Researcher: The target is a bacterial integron gene cassette protein: MPIIDESNLLSAEEKETYGKLLKIHGHKHEHFLLEIYEDQGSMDMNDLSYVVIINTKATHIKHQKTKTYRSRAGSGSWLAEFEKDLKNGFFNRT

The starting binder is a nanobody: EVQLVESGGGLVQPGRSLTLSCAASGFTSEPILMTWYRQAPGKQRELVAFITSSGTYYADSVKGRFTISRDNAKNSIYLQMNSLRPEDTALYYCAAYARVSRSDYESAWYWGQGTQVTVSS

Modelled complex:
């Protein structure tokens, strides 16, 4: 699976669920590129709390369709948004 | 300015080999993904192969016959095409998916002009 996550921001469970969603919705995992990076604009420097926001960017390589999902690190909430886009055909050839 | 320049296409007989080259220049950072596509007349564009830092991938129709490789020092990729068949006849495109700038995760697709491969007896 082509996943670029140099800072290890996705959990093993999130990667497993991602692969299952692709299979369930009839997509080959080698046709998707996943890139994960920390959102640099999400930090509040005046707040004692710190929340890591990540961006998960999914690209269907053949169709050149790309969508970026913002979520809290470790929440897995981007997977529901990704599944919605798989179901509604966002990544299909236009 | 980003440029992708393909070369190595031509007319060959079935069963013969060709090597395609794609020279990349003008990228602010190394491409995330380098690909070969092909398009035959009257057909949709087809993904042939791609290469990332984590590995290579091939369409089922070319597995075992085609090999993609990358030379980071020359900023180039290659497609070794062996055991060519008439159905491999197409215009072959190099494409790159790369970050627009070093400080930004916005990415774009860049395309070459294509190089023609014709496999005919």
């Amino acid at each position: 699976m082509p996943i670029i996550d140099e800072s290890n921001l996705l959990s093993a469970e999130e990667k497993e669920t991602y692969g299952k969603l692709l299979k369930i919705h009839g997509h080959k995992h080698e046709h998707f590129l996943l890139e994960i990076y920390e959102d640099q604009g999400s930090m509040d420097m005046n707040d004692l709390s710190y929340v890591v926001i990540i961006n998960t960017k999914a690209t269907h390589i053949k169709h050149q369709k790309t969508k970026t999902y913002r979520s809290r690190a470790g929440s897995g909430s981007w997977l529901a948004e990704f599944e919605k886009d798989l179901k509604n055909g966002f990544f299909n050839r236009t | 300015e980003v440029q992708l320049v393909e070369s190595g296409g031509g007319l060959v007989q079935p069963g013969r080999s060709l090597t395609l080259s794609c020279a990349a220049s003008g990228f602010t950072s190394e491409p995330i993904l380098m690909t070969w596509y092909r398009q035959a007349p009257g057909k949709q564009r087809e993904l042939v192969a791609f290469i990332t830092s984590s590995g290579t991938y091939y369409a089922d129709s070319v597995k075992g016959r085609f090999t993609i490789s990358r030379d980071n020092a020359k900023n180039s990729i290659y497609l070794q095409m062996n055991s060519l068949r008439p159905e491999d006849t197409a215009l072959y495109y190099c494409a790159a998916y790369a970050r627009v700038s070093r400080s930004d995760y916005e990415s774009a697709w860049y395309w070459g002009q294509g190089t023609q491969v014709t496999v005919s007896s």

How does it sit?

Modeller: The structures and all effects on binding are computed, with nothing measured in an assay. Numbering is sequential along each chain, without an antibody scheme.

The binder's Leu33, Leu47, Phe50 and Trp109 gather around target Ile61, a hydrophobic loop residue. CDR2 lies against target Pro2 and Glu30, while CDR3 reaches strand residues including target Tyr37, Lys57 and Gln64. The framework adds hydrogen bonds to target Ile61 and Arg93, and a salt bridge to target Lys28. Each design is compared with its parent, the best so far.

Researcher: What does binder Leu33 to Trp do, in CDR1?

Modeller: Predicted affinity falls sharply. Leucine rests against target Leu33 and Ile61, whereas the tryptophan design has no reliable pose. The large indole probably lacks room there.

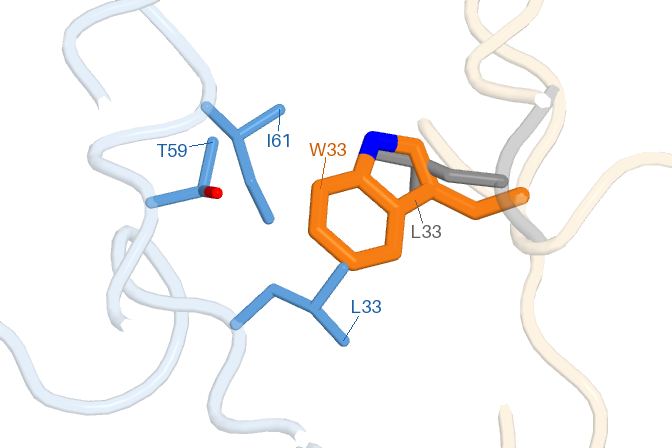
Leu33 to Trp, overlaid on the parent's pose, with the old side chain gray, the new one orange, and target Leu33, Thr59 and Ile61 blue. Throughout, dashed lines are the polar contacts of just the one model drawn; only those that persist from model to model count as bonds in the text.

Researcher: And Ile32 to Arg in CDR1, with Ser107 to Ile in CDR3?

Modeller: The pair is predicted to weaken binding greatly. In the parent, Ile32 touches target Glu35 and Ser107 hydrogen-bonds to target Lys57. Arginine could in principle pair with the glutamate, while isoleucine has no hydroxyl for the lysine. No convincing complex emerges, and the mutations' effects cannot be separated.

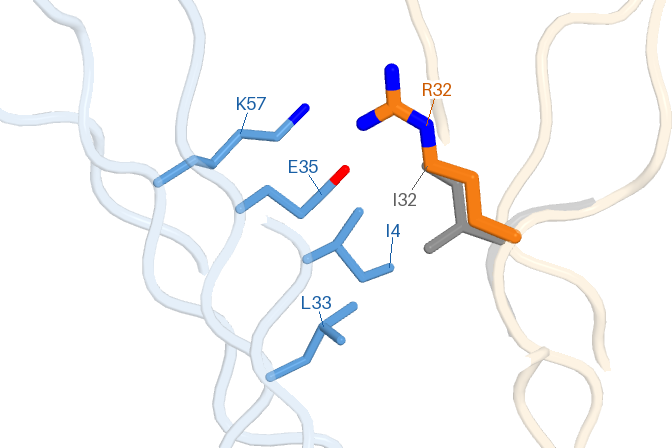
Ile32 to Arg, overlaid on the parent's pose, with target Ile4, Leu33, Glu35 and Lys57.

Researcher: What about Phe50 to Trp, in CDR2?

Modeller: Predicted affinity rises, and this becomes the parent. Tryptophan keeps phenylalanine's packing against target Pro2, Glu30 and Ile61 and adds a hydrogen bond to the Glu30 backbone. Its ring NH, which phenylalanine lacks, plausibly explains the gain. Elsewhere, binder Arg99 forms a salt bridge with target Glu35 as binder Ile32 loses touch with it.

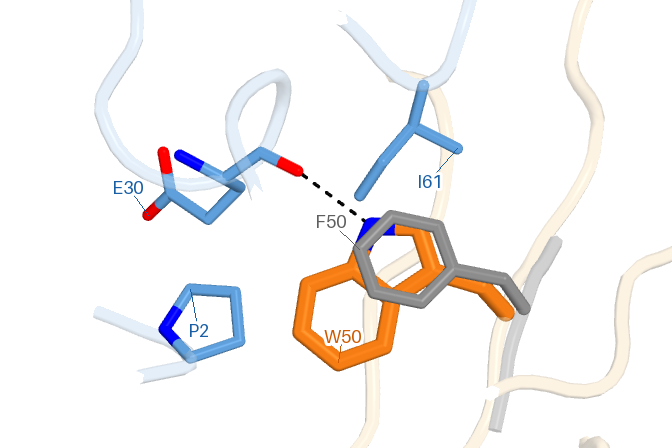
Phe50 to Trp, with target Pro2, Glu30 and Ile61.

Researcher: How does Trp109 to Tyr fare, in CDR3?

Modeller: It is predicted to bind more weakly. Either ring lies against target Gln64, but binder Tyr37 loses a hydrogen bond to that residue, and binder Gln44 and Leu47 lose their packing against target Arg93 and Ile61 respectively. The smaller ring may alter how the framework settles.

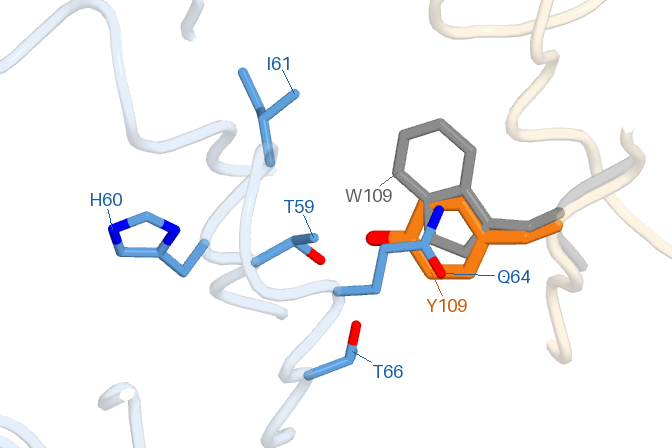
Trp109 to Tyr, with target Thr59, His60, Ile61, Gln64 and Thr66.

Researcher: And binder Trp50 to His?

Modeller: Predicted affinity falls. Histidine still hydrogen-bonds to the backbone of target Glu30 and touches Ile61, but no longer packs against Pro2 or Glu30. That suggests the ring's breadth matters alongside its hydrogen bond.

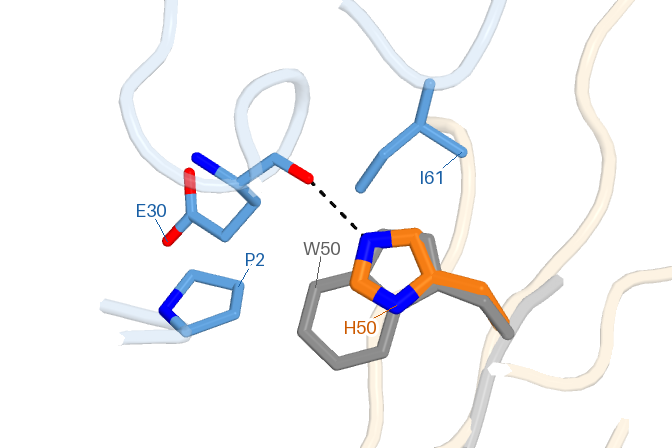
Trp50 to His, with target Pro2, Glu30 and Ile61.

Researcher: What about Trp50 to Met?

Modeller: That is predicted to weaken binding severely, leaving no trustworthy pose. Methionine is hydrophobic but flexible, and probably cannot replace a flat ring over target Pro2, Glu30 and Ile61. Its side chain also has no hydrogen-bond donor.

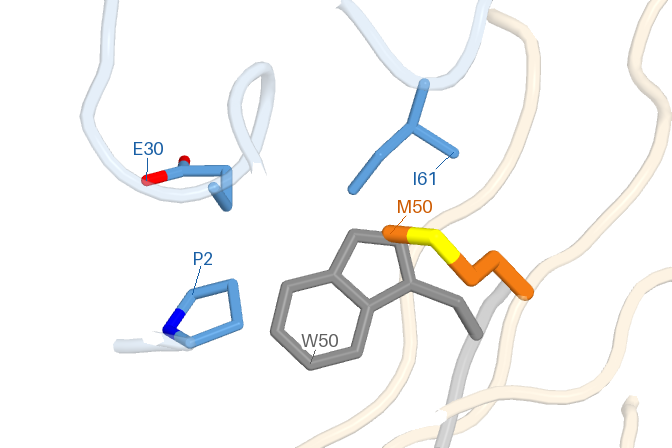
Trp50 to Met, with target Pro2, Glu30 and Ile61.

Researcher: Also in CDR2, what does Tyr57 to His do?

Modeller: It is predicted to weaken binding. The parent's tyrosine lies against target Glu30 and His31, both helical, and hydrogen-bonds to His31. Histidine keeps only the Glu30 contact, perhaps because it lacks tyrosine's reach.

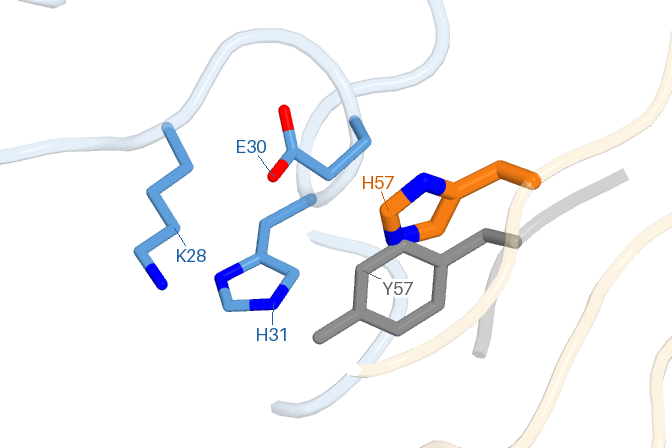
Tyr57 to His, with target Lys28, Glu30 and His31.

Researcher: And Tyr57 to Leu together with Ser107 to Gly?

Modeller: Predicted affinity falls steeply, and the binder's placement becomes uncertain. Neither replacement can make the parent's side-chain hydrogen bonds, from Tyr57 to target His31 and from Ser107 to target Lys57. Glycine may also loosen CDR3. Either mutation, or both, could be responsible.

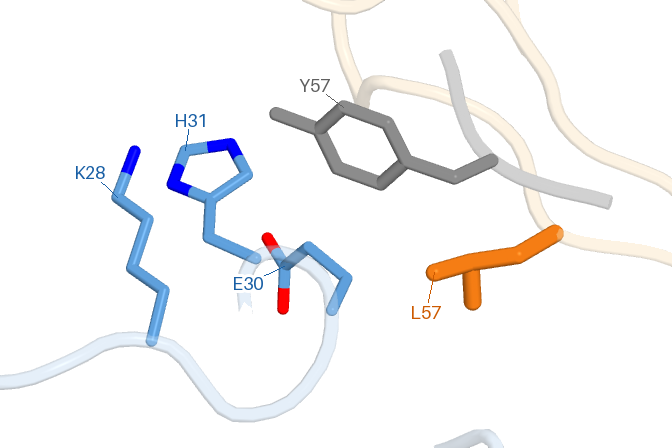
Tyr57 to Leu, with target Lys28, Glu30 and His31.

Researcher: What happens with Ala95 to Val and Asp104 to Ser, both in CDR3?

Modeller: This design is predicted to bind more tightly, so both join Trp50 in the parent. Neither original residue has a steady target contact. Val95 only grazes target Gln64, Ser104 makes no lasting contact, and binder Arg99 loses its salt bridge to target Glu35. The contacts do not explain the gain, and neither mutation can be credited alone.

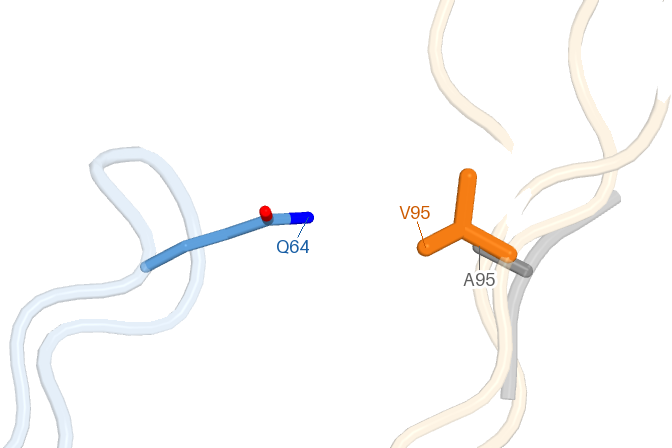
Ala95 to Val, with target Gln64.

Researcher: What about binder Ser107 to Tyr?

Modeller: It is predicted to bind far more weakly, with no dependable pose. Serine's hydroxyl bonds to target Lys57 from close to the binder's backbone. Tyrosine carries its hydroxyl beyond a bulky ring, which probably overshoots and crowds the site.

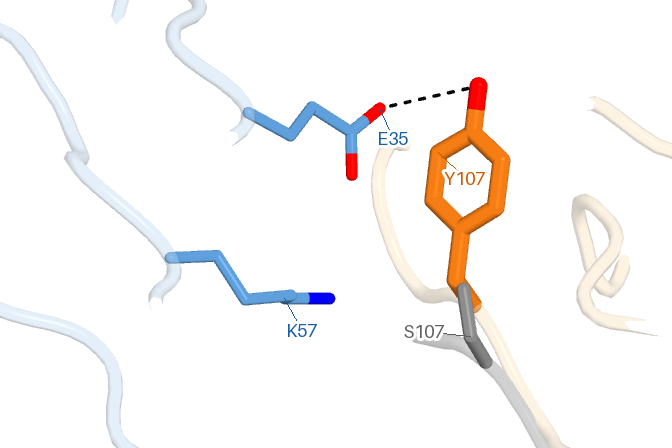
Ser107 to Tyr, with target Glu35 and Lys57.

Researcher: How does Trp109 to Tyr fare on this parent?

Modeller: Predicted affinity falls again, this time sharply. Here tryptophan spans target Thr59, Ile61 and Gln64, whereas tyrosine keeps only Gln64, and binder Leu47 again comes away from Ile61. The penalty may be larger because tryptophan covers more of the target in this parent.

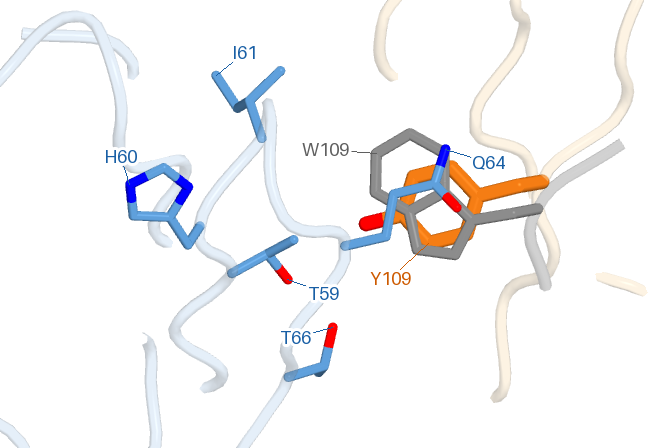
Trp109 to Tyr, with target Thr59, His60, Ile61, Gln64 and Thr66.

Researcher: And binder Leu33 to Phe?

Modeller: The mutation is predicted to weaken binding greatly. Leucine sits against target Ile61, and with phenylalanine the binder cannot be placed reliably. Together with the tryptophan result, this suggests a space that suits a branched aliphatic chain and excludes aromatic rings.

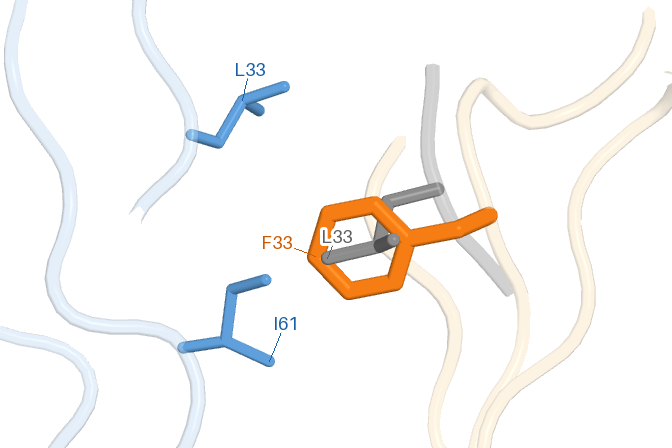
Leu33 to Phe, with target Leu33 and Ile61.

Researcher: What about Tyr57 to Ser with Ser107 to Phe?

Modeller: Predicted affinity falls a long way, and no clear pose remains. Serine is probably too short to cover target Glu30 and His31, while phenylalanine brings bulk and no hydroxyl to target Lys57. Both ideas fit the earlier single mutations, but this design isolates neither.

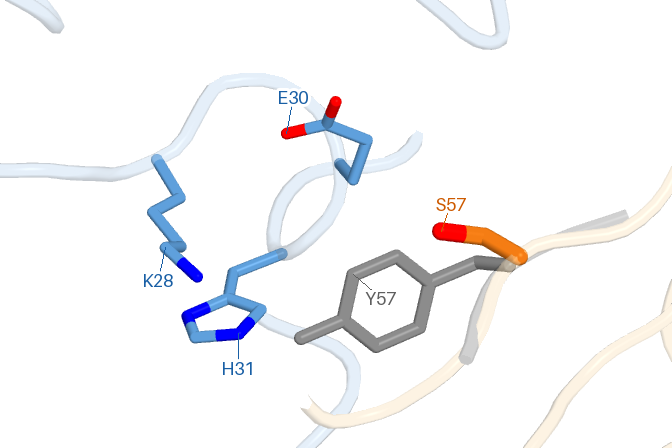
Tyr57 to Ser, overlaid on the parent's pose, with target Lys28, Glu30 and His31.

Researcher: What does binder Trp109 to Gln do?

Modeller: The design is predicted to bind much more weakly and has no credible bound arrangement. Glutamine can donate a hydrogen bond, as tryptophan can, but lacks the broad face that covers target Thr59, Ile61 and Gln64. That surface seems to be what counts.

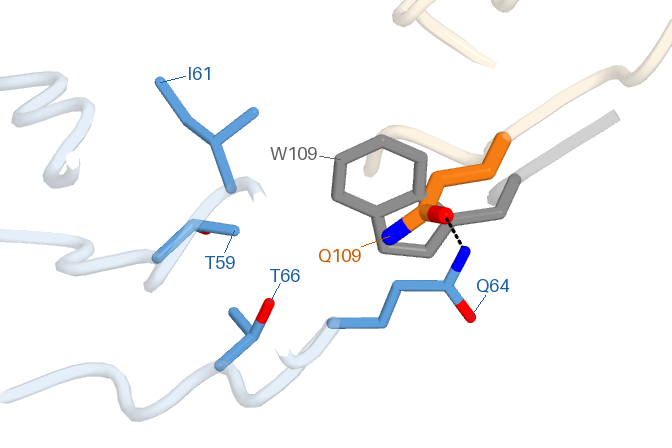
Trp109 to Gln, with target Thr59, Ile61, Gln64 and Thr66.

Researcher: And Tyr105 to Trp, in CDR3?

Modeller: Predicted affinity is about unchanged, so the parent keeps tyrosine. Both rings rest against target Tyr37, and the hydrogen bond to target Lys57 persists, since it comes from the binder's backbone. The extra ring area appears to add little.

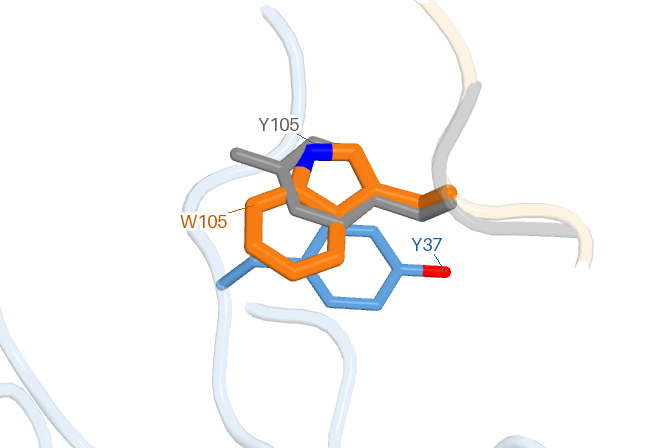
Tyr105 to Trp, with target Tyr37.

Researcher: What about Tyr105 to Asp?

Modeller: Predicted affinity falls. The contact with target Tyr37 and the backbone bond to target Lys57 survive, but aspartate puts a negative charge near target Asp39. Repulsion is a likely cause, perhaps along with the smaller packing surface.

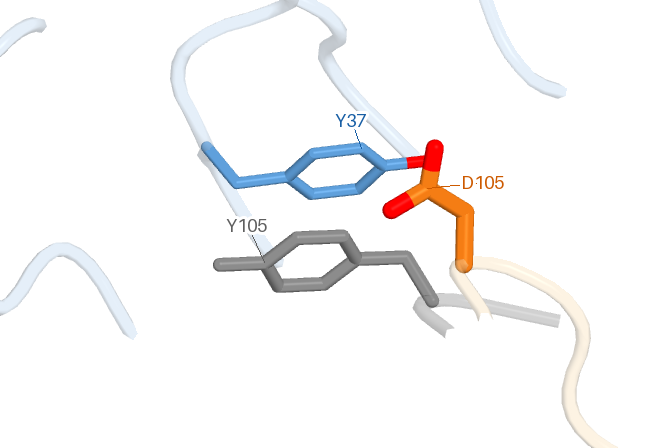
Tyr105 to Asp, with target Tyr37.

Researcher: And Tyr105 to Ile with Trp109 to Thr?

Modeller: Together they are predicted to weaken binding severely, and the pose is unresolved. Smaller, branched side chains replace the ring against target Tyr37 and the ring across target Thr59, Ile61 and Gln64. Earlier designs suggest that losing Trp109 could suffice, but the share due to Ile105 is unknown.

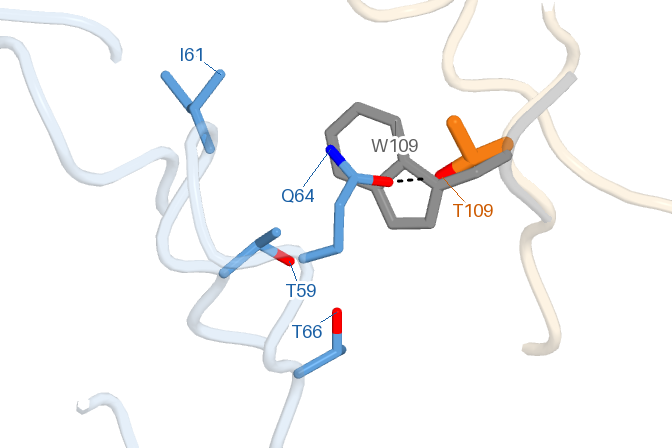
Trp109 to Thr, with target Thr59, Ile61, Gln64 and Thr66.

Researcher: What does binder Ser107 to Thr do?

Modeller: It is predicted to strengthen binding, and it is kept. Threonine preserves the hydrogen bond to target Lys57 and also packs against that residue, while binder Tyr97 gains packing against target Glu35. The added methyl group probably fills a little space without displacing the hydroxyl.

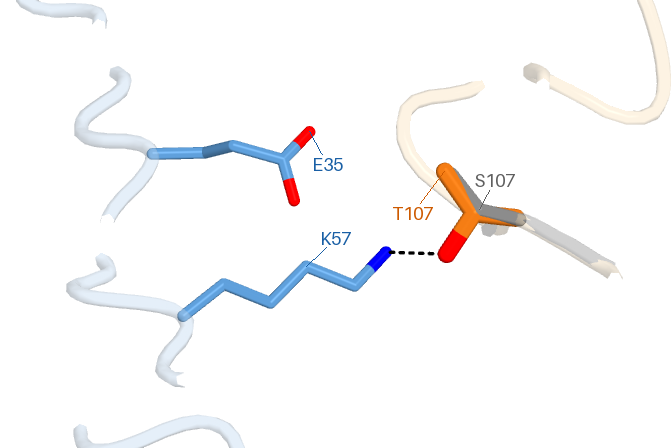
Ser107 to Thr, with target Glu35 and Lys57.

Researcher: Which design is best overall?

Modeller: The one combining Phe50 to Trp, Ala95 to Val, Asp104 to Ser and Ser107 to Thr. It is predicted to bind far more tightly than the start, with a confidently modelled interface.

Its sequence is: EVQLVESGGGLVQPGRSLTLSCAASGFTSEPILMTWYRQAPGKQRELVAWITSSGTYYADSVKGRFTISRDNAKNSIYLQMNSLRPEDTALYYCVAYARVSRSSYETAWYWGQGTQVTVSS

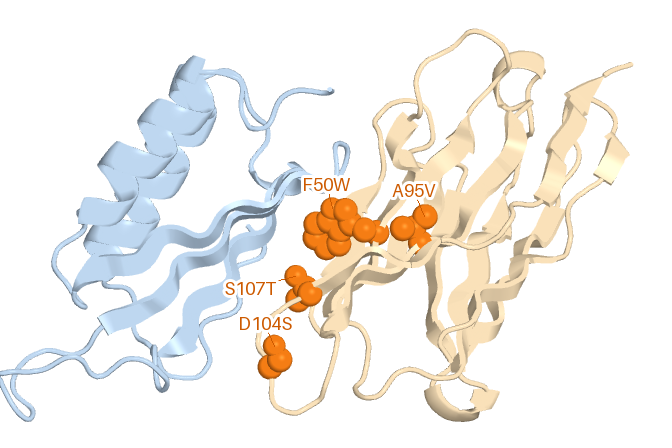
The whole final complex, with the target pale blue, the binder pale orange, and side chains that differ from the start as orange spheres.

Researcher: So what does this target want from a binder?

Modeller: The predictions favor close hydrophobic packing around target Ile61, with leucine at binder position 33 and tryptophans at 50 and 109. Trp50 combines a broad ring with a hydrogen bond to the backbone of target Glu30, and tyrosine at 57 extends the contact to target His31. Target Lys57 is best met by a small hydroxyl side chain at 107, preferably threonine, while tyrosine or tryptophan at 105 suits target Tyr37. Binder Val95 and Ser104 are favored as a pair, for unclear reasons.

Binder Tyr97 and the framework's Tyr37, Gln44, Arg45, Leu47, Asp60 and Trp111 also carry the modelled interface, though no mutation tests them.

In the binder, the predictions argue against aromatic rings at 33, a bulky ring at 107, smaller side chains at 50, 57 or 109, and a negative charge at 105 near target Asp39.